Mutating a minibinder against a fungal peptidase A2 domain-containing protein

The target was a peptidase A2 domain-containing protein from Pleosporales.

Target sequence: MDTLPSPFSIEVNGKPIAKIGDGESTKTQAKVDSGSDAAVFELKNGRLGCGGWMLGRNLTEDRSMLPKKVLWFKMAEEQERTIQPVTAEKDGDSYVLMFGGKRLIEEDGDVLASLFDDELPIVIVKMK

Starting binder: PPPGGEEEEEAREYRRALRWYRRILRRLRRQMRNGEITEEVLRMYRYVIEQYRIVERLLRELQ

Backbone model:
Amino acid sequence: MDTLPSPFSIEVNGKPIAKIGDGESTKTQAKVDSGSDAAVFELKNGRLGCGGWMLGRNLTEDRSMLPKKVLWFKMAEEQERTIQPVTAEKDGDSYVLMFGGKRLIEEDGDVLASLFDDELPIVIVKMK
Amino acid sequence: PPPGGEEEEEAREYRRALRWYRRILRRLRRQMRNGEITEEVLRMYRYVIEQYRIVERLLRELQ
């Protein structure tokens, strides 16, 4: 599904995806950080929004097998078509998010998307 | 930006890539041990080894 009914936050290995600062550039690497305010997202029509920003994978990525960056896109400066869609699958009482069809991981505080299904972290979608 | 900040970030990204290439190689070796030996798997295995060597060299050149 490409739309969720209410706002939510996202935790990766117990750390929330941090809200992006107003002074940051477009295509800024998303971070998990317990010391910052959690970003509150809305998913609508495959668009994962937080304020004037979208979170996602760039449409144009290198063709390596390495994890892909999950970036903050400033909506005033970016076209939505250049951002890969985000979808959610219901899993019991929670949701599994898919970024361009791939699952989230965290490494060194960076939010990434893994091209492989093994050794995935615990990702929690906390509905508001 | 401070001197060396971009090189330090680049080196961090190279080290991350090397860690992931090692994980990918381990996964591919497991597939081959389980009898999943196709031309595609062998091609990917050789490609990842080549990429590993390139990134390893780039990291050494920064340090």

All structures and outcomes here come from computation, so better and worse refer to predictions, not measured affinities.

The first variant, E13Y/A17L/R19Q/Y21F, ranked far worse than its parent, the starting binder, and could not be placed reliably on the target. Binder E13 had formed a salt bridge with target K69, and R19 with target E107 and D108, while A17 and Y21 lay against target L66. Lost charges or crowding near L66 could each have contributed.

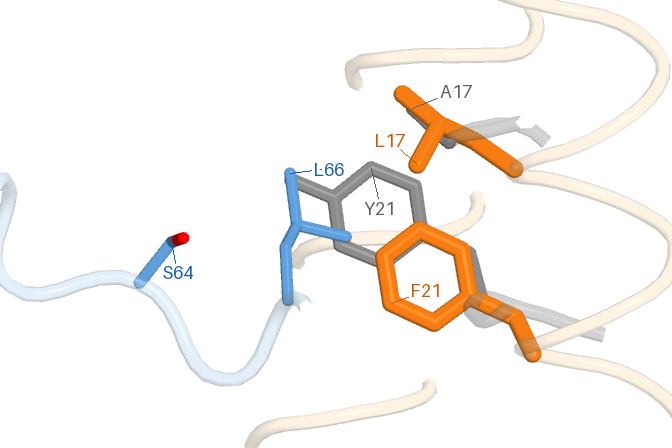
A17L and Y21F near target S64 and L66, with old side chains gray, new ones orange and target residues blue. Here and below, any dashes link polar atoms that lie close in one sampled model; the text goes by what most predictions agree on, which may be fewer bonds.

With E13Y/R23P/M44L/V48M, the modelled interface deteriorated sharply, leaving no dependable pose. The mutations removed the charges that paired with target K69 and E107 and reshaped two side chains touching target M65. Proline, lacking a backbone NH, may also have disrupted the binder's first helix.

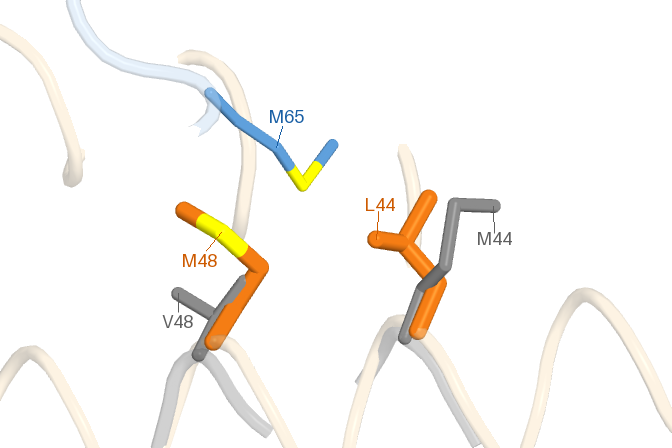
M44L and V48M beside target M65, with the variant overlaid on the parent's pose.

R16K/R19L/R26H/R30Y was a poorer predicted binder, and its placement was uncertain. Binder R16, R19 and R30 had paired with the target's acidic E107, D108, D110 and D118, whereas R26 only grazed target E119. Giving up so much positive charge at once plausibly suited this surface badly.

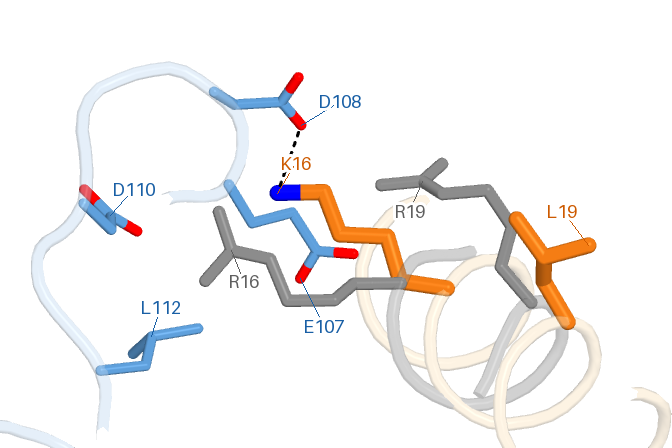
R16K and R19L with target E107, D108, D110 and L112.

R16Q/R27I/R43G/Y47Q ranked better and became the parent. Binder Q16 traded the arginine's broad contacts for a hydrogen bond to target D108, and I27 packed against target D118 and E119 where R27 had touched F116 and paired with D118. On the second helix, Q47 reached target M65, which tyrosine had not steadily done, while position 43 remained out of contact. No single mutation can be credited, but those two arginines were evidently replaceable.

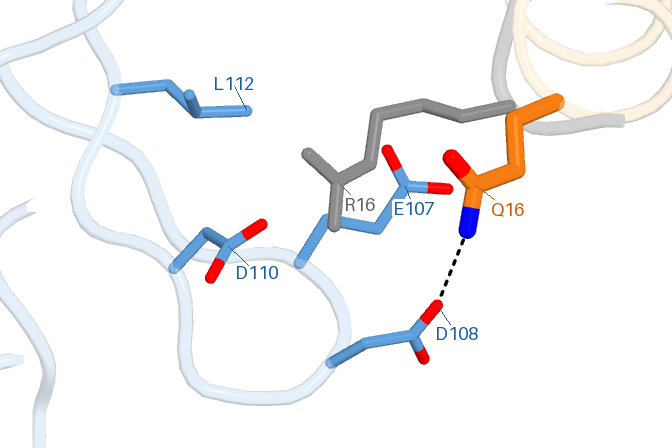
R16Q with target E107, D108, D110 and L112.

R26F was predicted to be deleterious. In the new parent, binder R26 formed a salt bridge with target E119, which the uncharged phenylalanine barely reached. Binder I27 and R30 also lost hold of E119, suggesting that the arginine helped support neighbouring contacts.

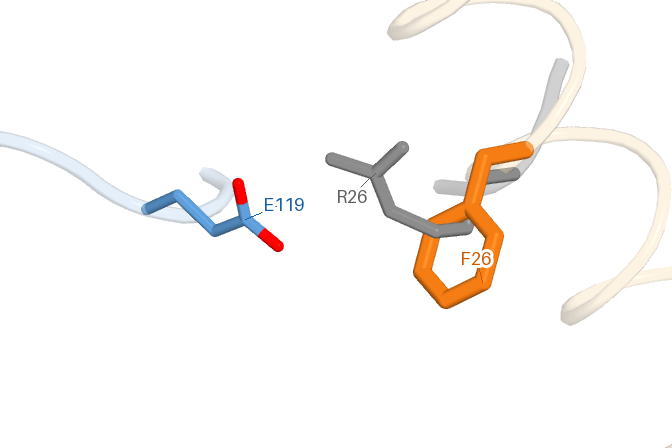
R26F beside target E119.

R30K was predicted to be neutral and was not kept. The arginine's salt bridge to target E119 disappeared, and the shorter lysine found no steady partner. That particular bridge seemed dispensable, at least with the positive charge retained.

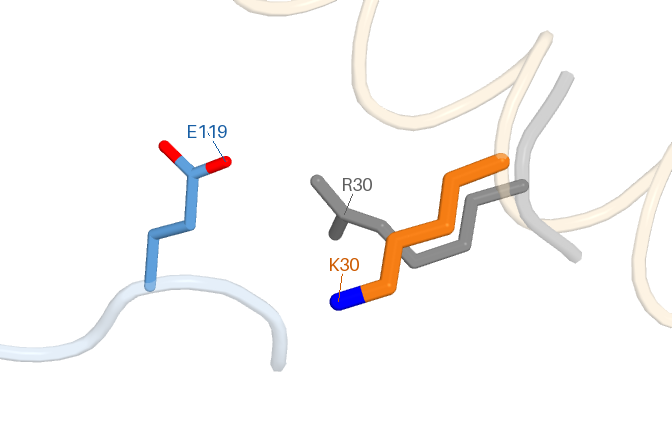
R30K beside target E119.

M44Q improved the modelled interface and was carried forward. Both side chains packed against target M65, so the contacts did not explain the gain. A polar amide of similar length may simply suit a partly exposed position.

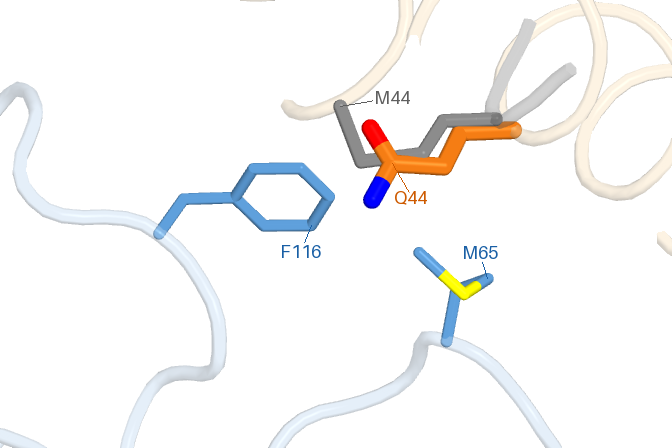
M44Q with target M65 and F116.

Q47S ranked worse. Binder Q47 had hydrogen-bonded to the backbone of target R63 and rested against target M65, whereas serine lost the bond and scarcely touched M65. Although also polar, it was probably too short to reach this loop.

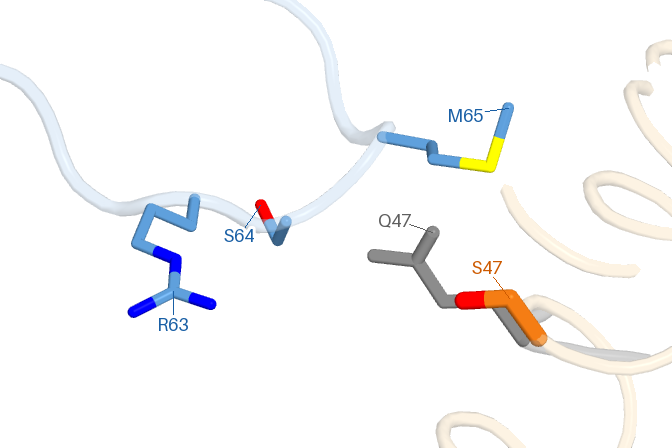
Q47S with target R63, S64 and M65.

I24Y/I27Y/V48S/Q51I was a much poorer predicted binder, with no trustworthy pose. Both isoleucines had packed on target F116, V48 on target M65 and Q51 on target S64. Bulky tyrosines may have crowded F116 while serine removed nonpolar surface, but the effects could not be separated.

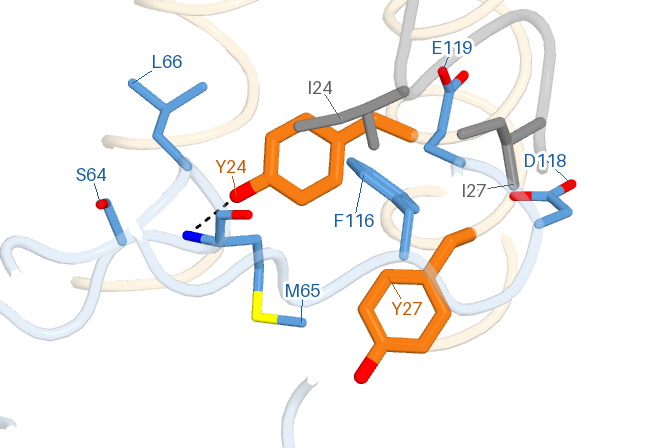
I24Y and I27Y with target S64, M65, L66, F116, D118 and E119.

Q51E was predicted to be strongly beneficial and entered the parent. Glutamate kept the packing against target S64 and added a hydrogen bond to the backbone of target M65. A carboxylate is a strong acceptor for a backbone NH, which probably outweighed the loss of binder R19's salt bridge to target D108.

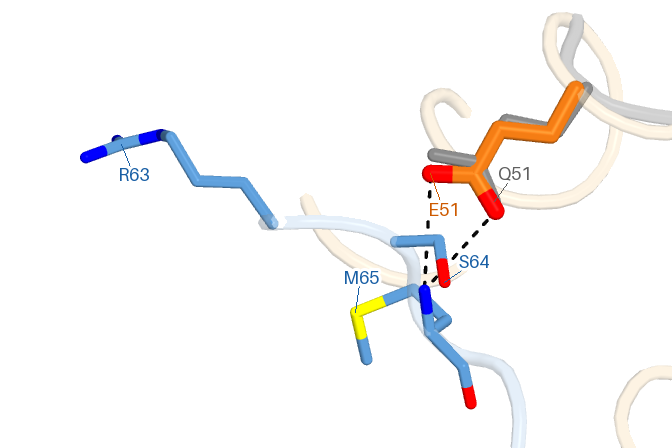
Q51E with target R63, S64 and M65.

R23K left the ranking essentially unchanged, and the parent stood. Binder R23 had engaged target E119 through a salt bridge and a backbone hydrogen bond, while lysine only brushed it. Binder W20 gained contact with target L66, perhaps offsetting the loss.

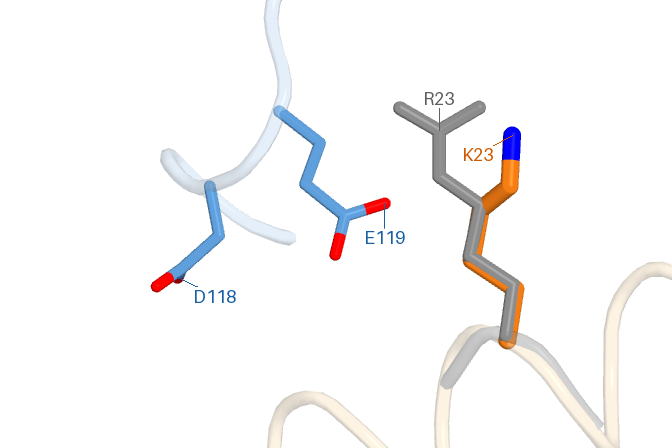
R23K with target D118 and E119.

R26A/R30F ranked worse. Binder R30 had paired with target D118 and E119, and R26 had lightly touched E119. Neither replacement made steady contact, and binder R23 lost its bridge to E119 too. Set beside the tolerated lysine mutations, this suggested that positive charge here mattered more than any one bridge.

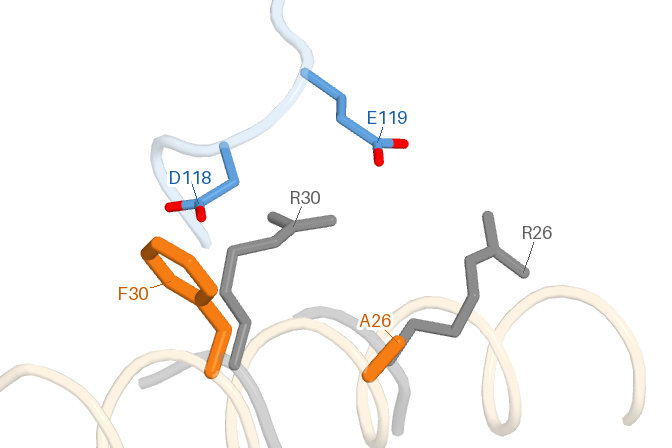
R26A and R30F with target D118 and E119.

V48Y made the modelled interface deteriorate severely, and no reliable pose emerged. Valine had packed against target M65, and the much larger ring probably could not fit in its place. Unlike the earlier mutations at this position, this one stood alone and showed its sensitivity directly.

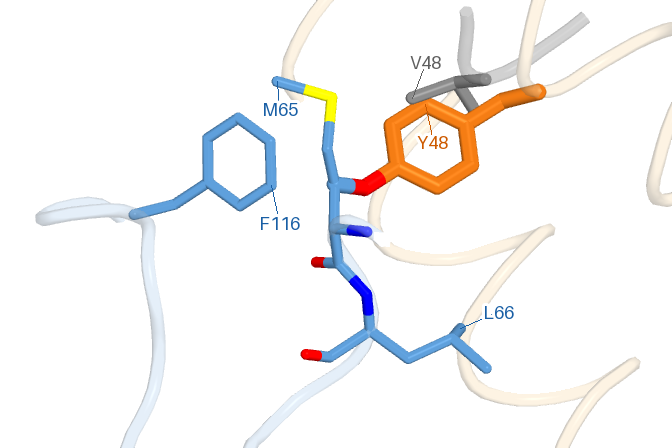
V48Y with target M65, L66 and F116.

I27V was a poorer predicted binder. Isoleucine touched target F116 and D118, but valine, one carbon smaller, reached only D118. Binder Q16 gained a hydrogen bond to target E107 while R19 lost its salt bridge there. The missing contact with the aromatic ring was a likely cost.

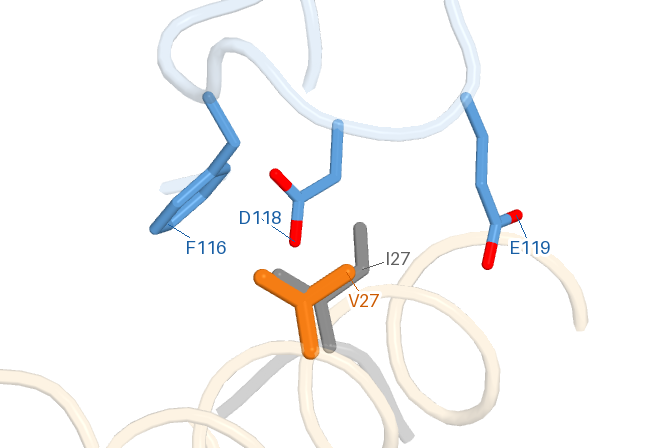
I27V with target F116, D118 and E119.

Q47Y/E51H ranked far worse. Tyrosine still packed on target M65 but lost the hydrogen bond to the backbone of target R63, and histidine kept none of the contacts E51 had made with target S64 and M65. Binder L28 also left target F116. New contacts from binder R19 to target D108 and from I24 to M65 apparently could not replace the backbone bonds.

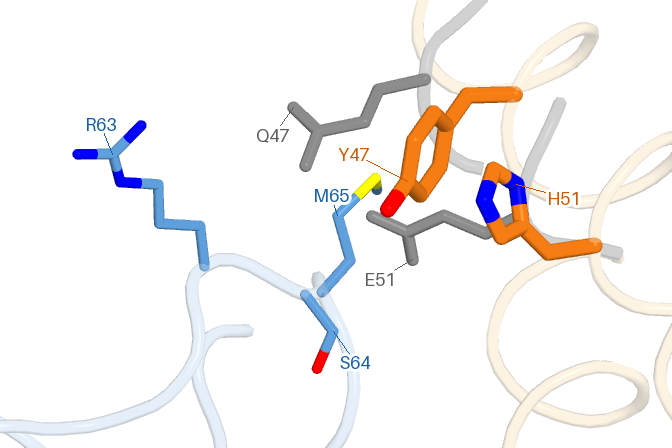
Q47Y and E51H with target R63, S64 and M65.

R12Q was neutral in the predictions and was not adopted. Neither side chain touched the target steadily, which fitted the result, although binder R19 lost its salt bridge to target E107.

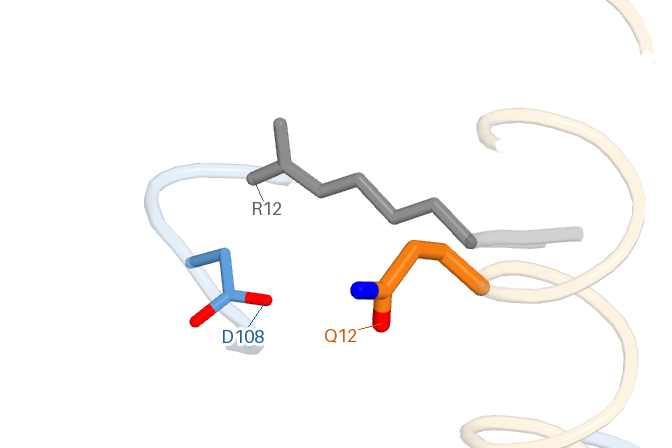
R12Q near target D108.

W20I/Q31K was a better predicted binder and became the parent. Isoleucine gave up the tryptophan's packing on target I105 and hydrogen bond to target E107, but kept contact with P67 and E107 and added target L66. Lysine formed a salt bridge with target D118, where glutamine had lacked a steady partner. Binder Q16 gained hydrogen bonds to target D110 and the E107 backbone, and R19 paired with target D108, while R23 lost its bridge to target E119. Either mutation could have driven the gain.

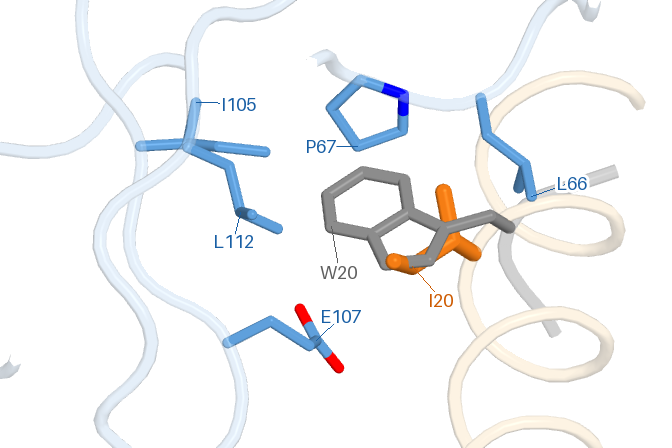
W20I with target L66, P67, I105, E107 and L112.

I20L/Y21D was predicted to be strongly deleterious. Leucine retained target P67 and E107 but lost L66, and aspartate hardly touched L66 where tyrosine had packed against it. Binder R23 switched from target E107 to E119. Uncovering the hydrophobic L66 and putting a charge beside it was a plausible cause.

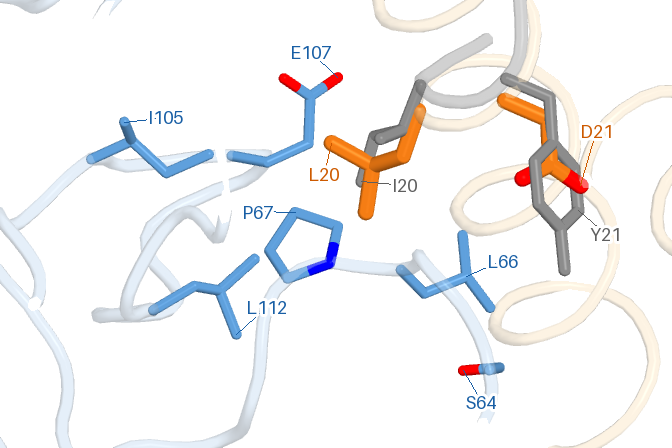
I20L and Y21D with target S64, L66, P67, I105, E107 and L112.

R12Y/Q44E ranked far worse and gave no credible pose. In this parent, binder R12 formed a salt bridge with target D110, and Q44 lay against target M65 and F116. Tyrosine removed the pairing charge, and glutamate put a charge beside nonpolar side chains; either may have hurt.

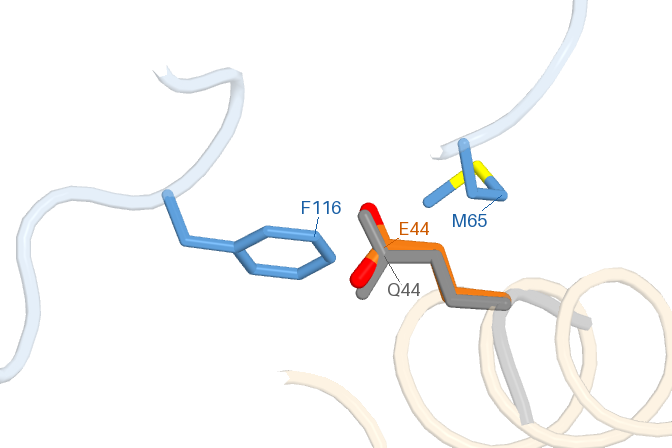
Q44E with target M65 and F116, with the variant overlaid on the parent's pose.

The best design overall carried R16Q/W20I/R27I/Q31K/R43G/M44Q/Y47Q/Q51E. It ranked far better than the start, and its interface was predicted with confidence.

Final binder: PPPGGEEEEEAREYRQALRIYRRILRILRRKMRNGEITEEVLGQYRQVIEEYRIVERLLRELQ

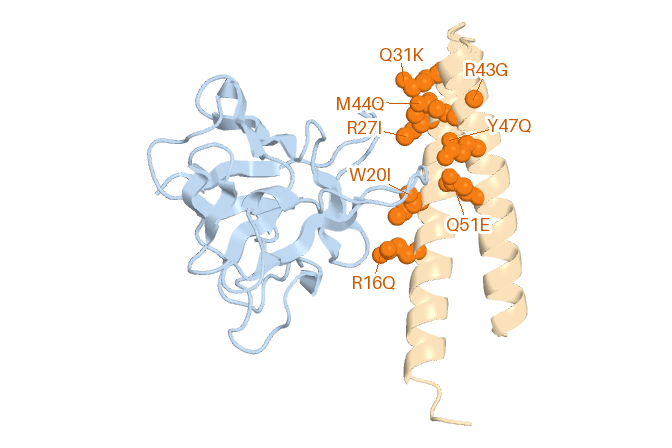
The final complex, with the target pale blue, the binder pale orange and side chains that differ from the start as orange spheres.

Along the target's R63 to M65 loop, the predictions favored polar side chains long enough to bond to the backbone: binder Q47 and especially E51. Around target M65, L66, P67 and F116, they favored close, uncharged packing from binder A17, I20, Y21, I24, Q44 and V48. At binder position 27, beside target F116 and D118, isoleucine was preferred to valine.

Facing the target's acidic E107, D108, D110, D118 and E119, the favored design offered positive charge from binder R12, R19, R23, R26, R30 and K31, with Q16 supplying hydrogen bonds. Lysine was tolerated at 23 or 30, and glutamine at 12 in an earlier parent. The predictions argued against a large ring at 48, shortening 27 or 47, and phenylalanine at 26. Less certainly, since the mutations came in groups, they also disfavored acids at 21 or 44 and removing several arginines that faced the target's acids without making new contacts in return.